Researcher: The target is a Roadblock/LAMTOR2 domain-containing protein, with this sequence: MSAPALDPAGLNLAPLLDVRGVQRAGVVDGNGQILNMVGSGATDPTIVAAARAVLQSLQAATDSPTWHDLLLDLDSGPLLLTPCGEGMLLVRFDEVPSLGRVRLGVRRVLAQAAGE

The starting design is a 94-residue minibinder: SEAEELIEEIIRRFRRFAKRKLKEAEEAEDEEEIEELVKEFKKVFVKTFKRLKKLYEEAGFSPEEAEQMAQNAIAKYYFRFMAAVEKVRKKLKQ

Predicted structure:
Amino acid sequence: MSAPALDPAGLNLAPLLDVRGVQRAGVVDGNGQILNMVGSGATDPTIVAAARAVLQSLQAATDSPTWHDLLLDLDSGPLLLTPCGEGMLLVRFDEVPSLGRVRLGVRRVLAQAAGE
Amino acid sequence: SEAEELIEEIIRRFRRFAKRKLKEAEEAEDEEEIEELVKEFKKVFVKTFKRLKKLYEEAGFSPEEAEQMAQNAIAKYYFRFMAAVEKVRKKLKQ
């Protein structure tokens, strides 16, 4: 999966809500500006800033400018972070055992945007 | 095993460090204090992450598995610390 050709602004997030357990999703650009969101609640800019800092440090630590997703198993529920072009897709969902299903949904959304 | 005990101790030490730095960040009175705390936290996080990843690799996990296990062990504490930092930064900006 190649991130450079993907435009986060064009991402159709609605299919993520059809994945059982997904509560909300948001996508941000490379500057951290929220471009779109679906589901319940709002994506907090402080959460975005914190996520970007963690991701930047992990990228520096791994000698890789590219990526894997990052699961944050928070007390408030799991949060999955996935790089998306220069930005990031954030998905809040019900419980860690749902991760495989959520990852498949994310991959499908990203693949649709890249294939178009 | 000895490797499992070492990994658990490293995680425990990092958790205590993170809790301490989070409290210091919540009490910070200016951006200079915040930047010093963030710089220190980042250094300790990267060092700890690399050490955990290496230990998981030595335990037989693939590089990708080891990376995910190291992330799962400590990334949430860094996230919590940075979320607190961003809240304080918003207050200081007012």
């Amino acid at each position: 999966m190649s991130a450079p050709a993907l435009d986060p602004a064009g991402l159709n997030l609605a299919p993520l809500l059809d994945v059982r357990g997904v509560q909300r999703a948001g996508v941000v650009d490379g500057n951290g500006q929220i471009l779109n969101m679906v589901g319940s609640g709002a994506t907090d800019p402080t959460i975005v800033a914190a996520a970007r800092a963690v991701l930047q440090s992990l990228q520096a630590a791994t000698d890789s400018p590219t990526w894997h997703d990052l699961l944050l198993d928070l007390d408030s529920g799991p949060l999955l972070l996935t790089p998306c072009g220069e930005g990031m897709l954030l998905v809040r969902f019900d419980e860690v055992p749902s991760l495989g299903r959520v990852r498949l949904g994310v991959r499908r959304v990203l693949a649709q945007a890249a294939g178009e | 095993s000895e490797a499992e005990e070492l990994i658990e101790e490293i995680i425990r030490r990092f958790r205590r460090f993170a809790k301490r730095k989070l409290k210091e960040a919540e009490e910070a009175e200016d951006e200079e204090e915040i930047e010093e705390l963030v710089k220190e936290f980042k250094k300790v996080f990267v060092k700890t992450f690399k050490r955990l990843k290496k230990l998981y690799e030595e335990a037989g996990f693939s590089p990708e598995e080891a990376e995910q296990m190291a992330q799962n062990a400590i990334a949430k504490y860094y996230f919590r610390f940075m979320a607190a930092v961003e809240k304080v930064r918003k207050k200081l900006k007012q």

How does it sit on the target?

Modeller: Every structure and outcome here is computed, and none comes from a binding measurement. The binder's second helix lays F45, V46, F49 and K50 against the target stretch from S57 to T62. Its third helix runs along the target's helical face from T46 to L58, and also reaches the strand carrying L70, L72 and L74.

Researcher: Binder K90, in helix 3, only grazes target D44 and T46. Is K90E predicted to bind more strongly than the starting design?

Modeller: No, predicted binding is about the same, so the starting design remains the parent sequence. The glutamate just brushes T46, and the position seems too peripheral for a charge reversal to matter.

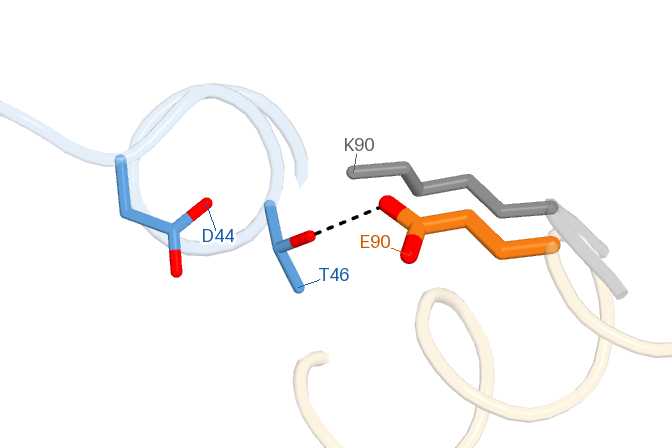
K90E, with the old side chain in gray, the new one in orange, and target D44 and T46 in blue. These views use one predicted model apiece and draw its polar contacts as dashes; the text follows the consensus of the predictions, so the two can differ.

Researcher: Binder F79, in helix 3, nestles among target I47, A50, A51, L72, L74 and L79. How does F79L rate?

Modeller: It hurts predicted binding. Leucine loses target I47 and L79 while keeping the rest, so it probably underfills this hydrophobic pocket between helix and strand.

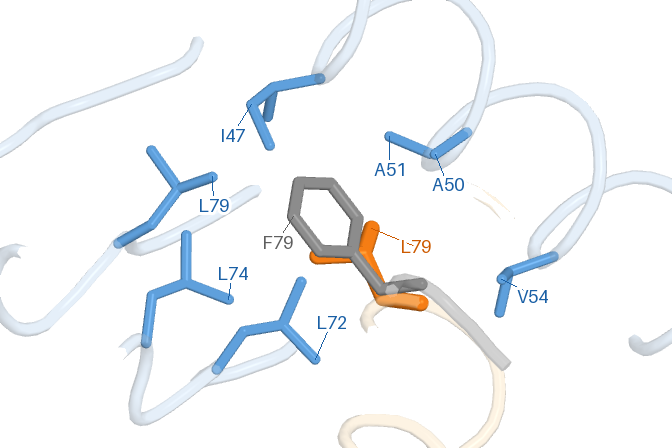
F79L among target I47, A50, A51, V54, L72, L74 and L79.

Researcher: Binder K42, in helix 2, hardly reaches target S57. With K42R, would the complex be more or less stable?

Modeller: About equally stable in the prediction, so lysine stays. Arginine rests against S57 and hydrogen-bonds to it, but such a bond may gain little over those both groups can make with water.

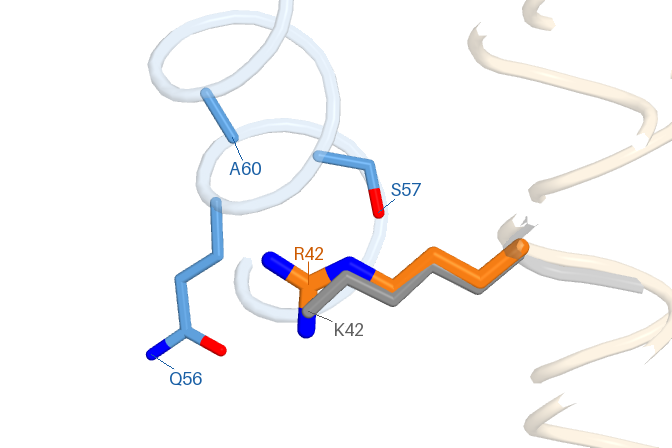
K42R near target Q56, S57 and A60.

Researcher: Binder K76, in helix 3, skims target strand residues L72, D73 and L74. Is K76F an upgrade?

Modeller: No, it's a large predicted downgrade. The ring lies against target L74 and binder A75 meets target L70, but the salt bridge from binder R80 to target D75 disappears. Removing a positive charge beside the acidic D73 and D75 may cost more than the packing returns.

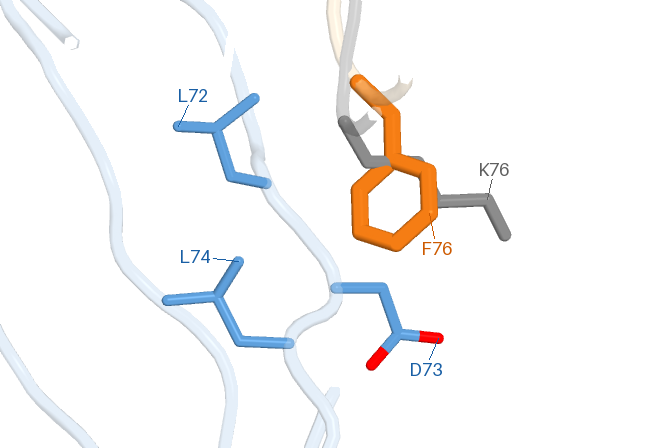
K76F beside target L72, D73 and L74.

Researcher: Binder K50, in helix 2, leans on target A61. Does K50R strengthen binding?

Modeller: No, computed binding matches the parent sequence, which is unchanged. Arginine keeps that contact and hydrogen-bonds to the backbone of target A60 and A61. The cost of pinning down a flexible side chain may cancel the benefit.

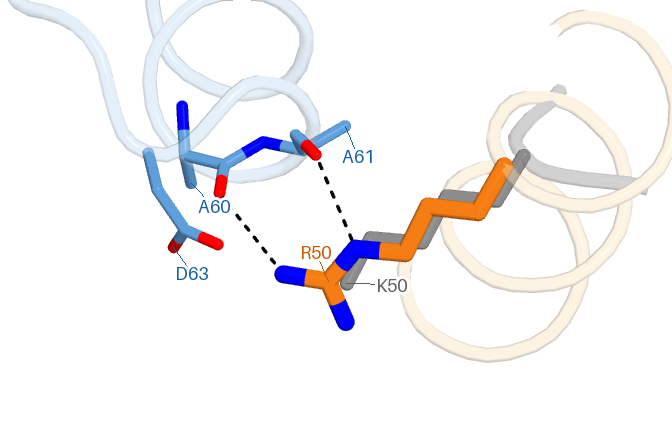
K50R near target A60, A61 and D63.

Researcher: Binder E67, in helix 3, sits against target loop residue T62. Does E67I help, hurt or make no difference?

Modeller: It helps predicted binding, and this variant becomes the parent sequence. Isoleucine contacts the same T62, so the gain probably lies in the chemistry: a nonpolar side chain can cover threonine's methyl group without drawing a charge out of water.

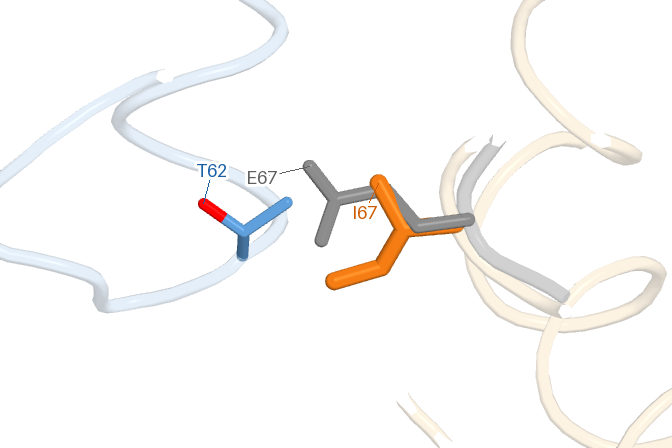
E67I beside target T62.

Researcher: Binder M82, in helix 3, covers target A50 and A53. What would M82F do to the stability of the complex?

Modeller: The modelled complex is far less stable, so methionine stays. The ring adds target A49 to those contacts, and binder Y78 picks up target A53, neither of which explains the drop. A rigid ring may fit this alanine surface less comfortably than a flexible chain.

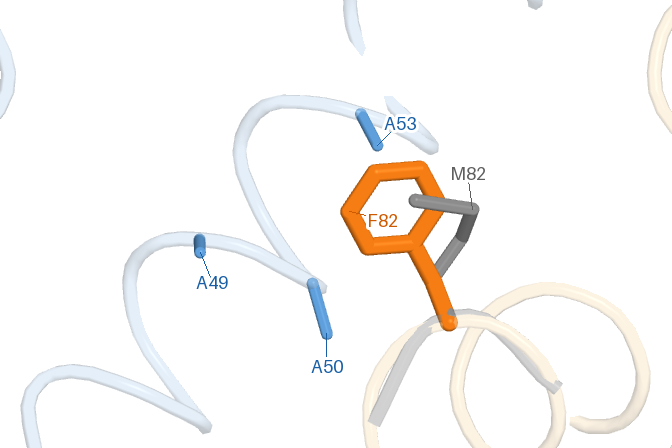
M82F with target A49, A50 and A53.

Researcher: Binder I67 now rests on target T62. Is I67S an improvement on the parent sequence?

Modeller: No, it's a predicted downgrade, and isoleucine is kept. Serine scarcely reaches T62, which suggests that removing the original charge is not the whole story and that nonpolar bulk matters here.

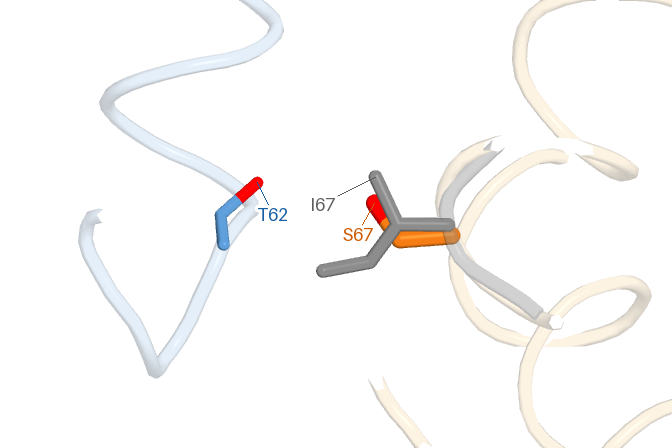
I67S beside target T62.

Researcher: Binder A83, in helix 3, makes only glancing contact with target T46 and A50. Does A83R bring stronger binding?

Modeller: Yes, stronger binding is predicted, and A83R joins E67I in the parent sequence. Arginine forms a salt bridge with target loop residue D44, hydrogen-bonds to T46 and lies along I47 and A50. It likely benefits from using its whole length, the hydrocarbon stem for packing and the charged tip for polar partners that alanine cannot engage.

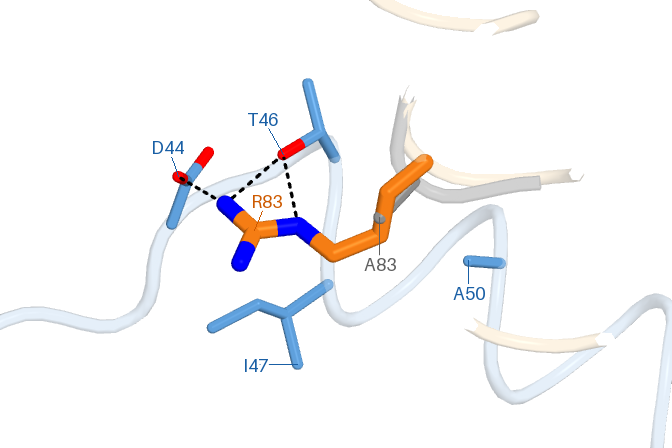
A83R with target D44, T46, I47 and A50.

Researcher: Back to binder K42 and its faint contact with target S57. How would you rate K42F?

Modeller: It hurts in the prediction and is dropped. The ring settles on target S57 and A60, while binder F45 gains target S57 and binder F79 gains target L79. A hydrogen bond that the parent sequence now makes from binder Q68 to target R103 is lost. Since arginine is tolerated, this edge position may prefer a flexible, charged residue to a partly exposed ring.

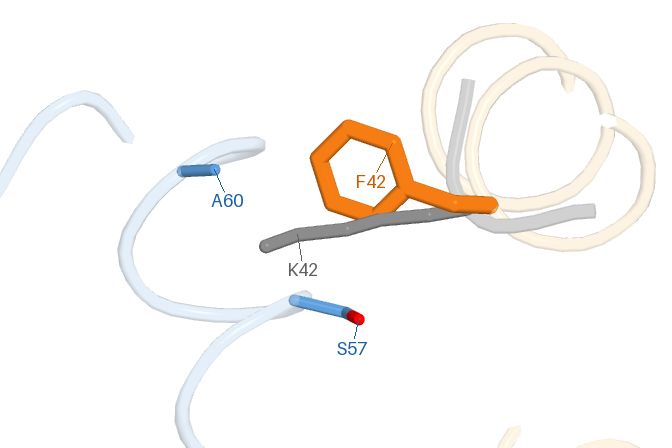
K42F near target S57 and A60.

Researcher: Binder Y78, in helix 3, lies against target V54 and S57 and hydrogen-bonds to the serine. Would Y78N make the complex more or less stable?

Modeller: It is predicted to be about equally stable, so tyrosine stays. Asparagine keeps only V54, the bond from binder Q68 to target R103 goes, and binder R83 leaves target A50. Neighbours may compensate, as binder F45 gains target S57 and binder F79 gains target V54 and L79.

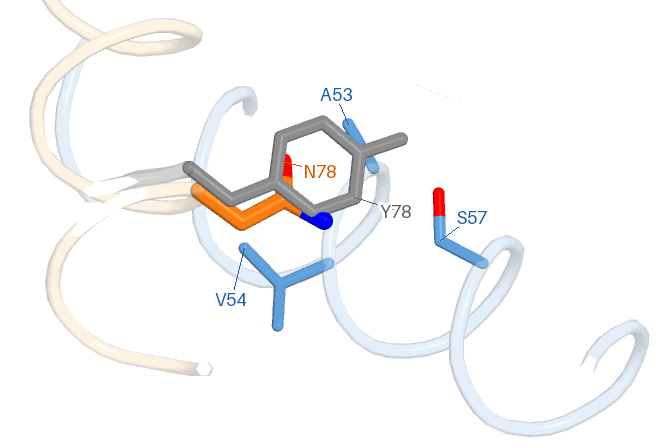
Y78N with target A53, V54 and S57.

Researcher: Is Y78V, replacing that same tyrosine over target V54 and S57, an upgrade?

Modeller: No, it's a steep predicted downgrade. Valine also keeps only V54, with several similar shifts nearby, though here binder K50 loses target A61. Losing the ring and its hydrogen bond cannot be the whole reason, because asparagine loses them too. Valine branches close to the backbone, which may suit this spot in the helix poorly.

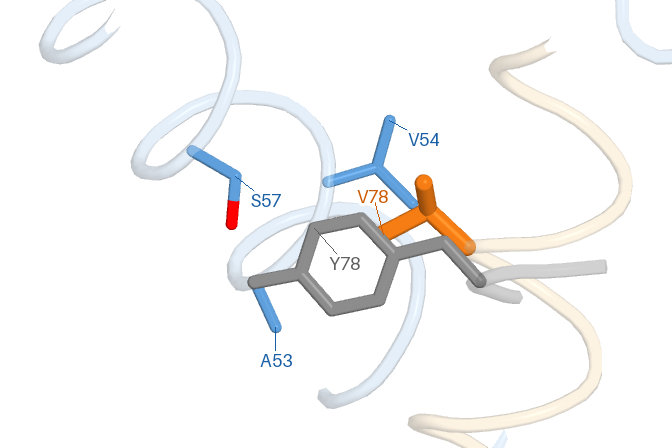
Y78V with target A53, V54 and S57.

Researcher: Binder E64, in helix 3, brushes target loop residues T66 and H68. Does E64M bind more strongly than the parent sequence?

Modeller: No, predicted binding is about level, and the mutation is not kept. Methionine settles against H68, but a contact at the rim probably buries too little surface to count.

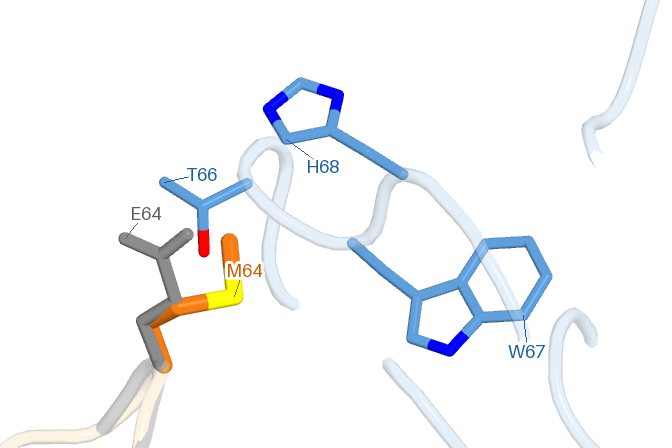
E64M near target T66, W67 and H68.

Researcher: In the parent sequence, binder F49 in helix 2 presses on target L58 and A61. Is F49W helpful, harmful or neutral?

Modeller: Very harmful to predicted binding. Tryptophan keeps L58 but trades A61 for target T62. Elsewhere, binder R83 adds packing against target T46, and binder Q68 loses target R103. The larger ring probably cannot sit where phenylalanine does.

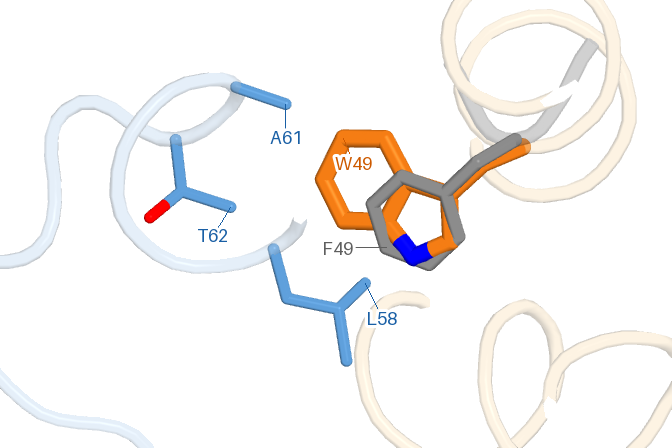
F49W with target L58, A61 and T62.

Researcher: If the smaller F49L went in over target L58 and A61, would the complex be more or less stable?

Modeller: Less stable, by the prediction. Leucine holds L58 but no longer reaches A61. With both a larger and a smaller residue faring worse, phenylalanine appears well matched to the space, and it stays.

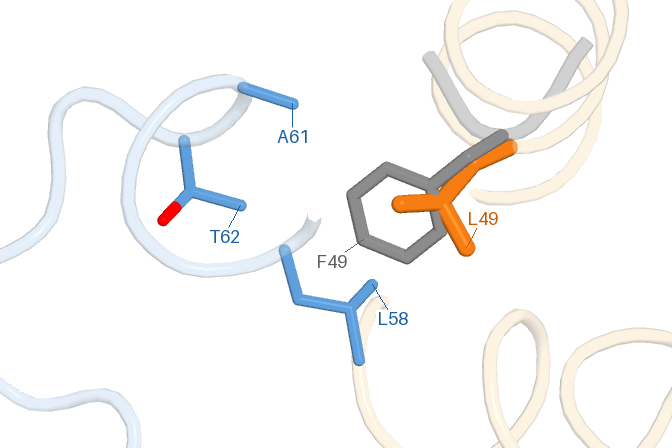
F49L with target L58, A61 and T62.

Researcher: I67E replaces the binder isoleucine on target T62 with the original glutamate, now with binder R83 present. Is that an upgrade?

Modeller: No, it's a large predicted downgrade. Glutamate still contacts T62, while binder F45 gains target S57 and binder Q68 loses target R103. The apparent preference for nonpolar bulk at position 67 holds with the arginine in place.

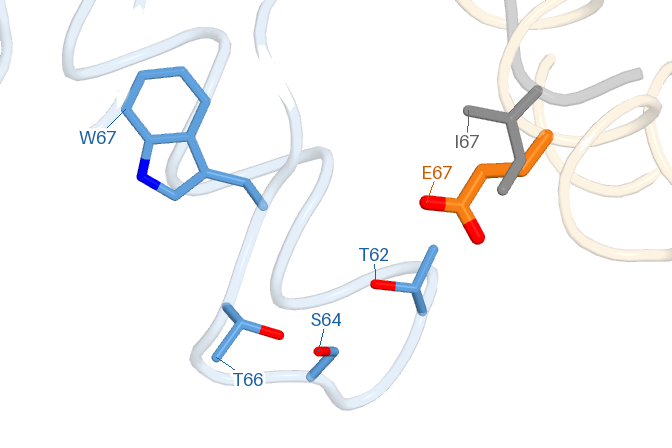
I67E near target T62, S64, T66 and W67.

Researcher: Binder E86, in helix 3, rests on target T46 and A49. Does E86K give stronger binding?

Modeller: No, predicted binding weakens sharply. Lysine touches the same residues and binder F45 gains target S57, so the contacts don't account for it. One possibility is repulsion within the binder, since R83 and K90 lie about a helical turn to either side and would pair better with glutamate.

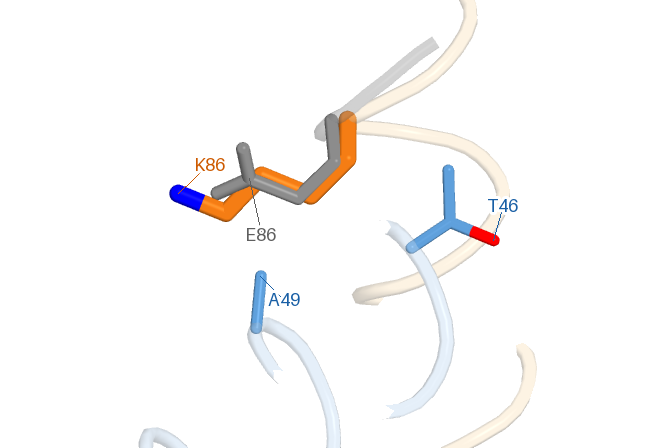
E86K beside target T46 and A49.

Researcher: Binder F79 now contacts target I47, A50, A51, L72 and L74. How does F79L rate in this parent sequence?

Modeller: It hurts predicted binding badly. Leucine gains target V54 but again loses I47, while binder F45 gains target S57 and binder Q68 loses target R103. In both backgrounds, the pocket seems to need the reach of the aromatic ring.

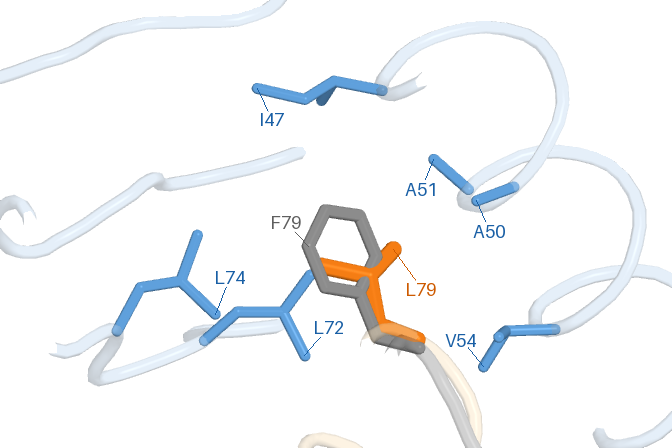
F79L among target I47, A50, A51, V54, L72 and L74.

Researcher: Binder Q71, in helix 3, fits against target L58, W67 and L70, with hydrogen bonds to W67 and the backbone of D69. Would Q71M raise or lower the stability of the complex?

Modeller: The computed complex is far less stable. Methionine keeps L58 and L70 but loses the W67 contact and those hydrogen bonds. Binder F79 gains target L79, while binder Q68 and R83 lose target R103 and A50, respectively. The glutamine amide probably anchors the target loop in a way that a nonpolar chain of similar size cannot.

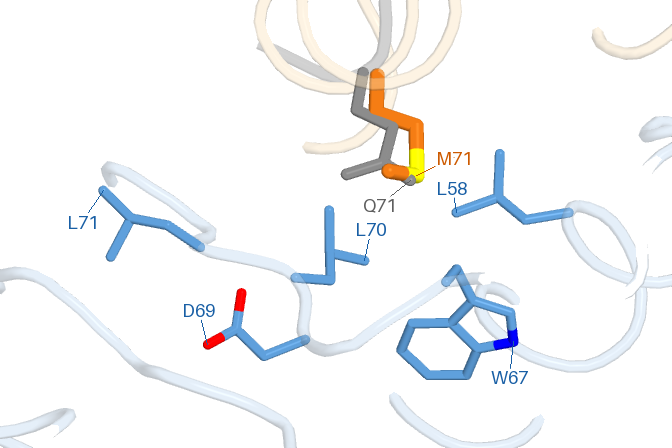
Q71M with target L58, W67, D69, L70 and L71.

Researcher: Which design comes out best overall?

Modeller: The variant carrying E67I and A83R. It is predicted to bind far better than the starting design, and its interface is modelled with confidence. Its sequence is: SEAEELIEEIIRRFRRFAKRKLKEAEEAEDEEEIEELVKEFKKVFVKTFKRLKKLYEEAGFSPEEAIQMAQNAIAKYYFRFMRAVEKVRKKLKQ

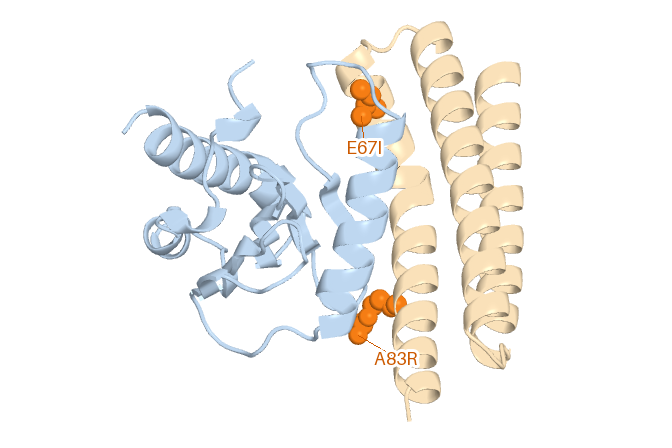
The whole final complex, with the target in pale blue, the binder in pale orange, and the side chains changed by E67I and A83R as orange spheres.

Researcher: What does this target want from a binder, then?

Modeller: The predictions favor a closely fitted hydrophobic centre. That means phenylalanine at binder position 79 between the target's helix and strand, phenylalanine at 49 over target L58 and A61, and flexible methionine at 82 over target A50 and A53. At binder position 67, they favor nonpolar bulk such as isoleucine against target T62.

Around that centre, they favor polar residues with well-placed partners: binder Q71 for target W67 and the D69 backbone, and binder R83 for target D44 and T46. They also favor keeping binder K76 positive beside the target's aspartates, and binder E86 negative. Binder position 78 accepts tyrosine or asparagine, but valine is costly.

On the binder, the predictions argue against resizing the central hydrophobic residues, putting serine or glutamate at 67, removing the amide at 71, or swapping the lysines at 42 and 76 for phenylalanine. Extra contacts at the rim, from arginine at 42 or 50 or methionine at 64, leave expected binding about where it was, so the fit and chemistry of a side chain are a better guide than how much of the target it touches.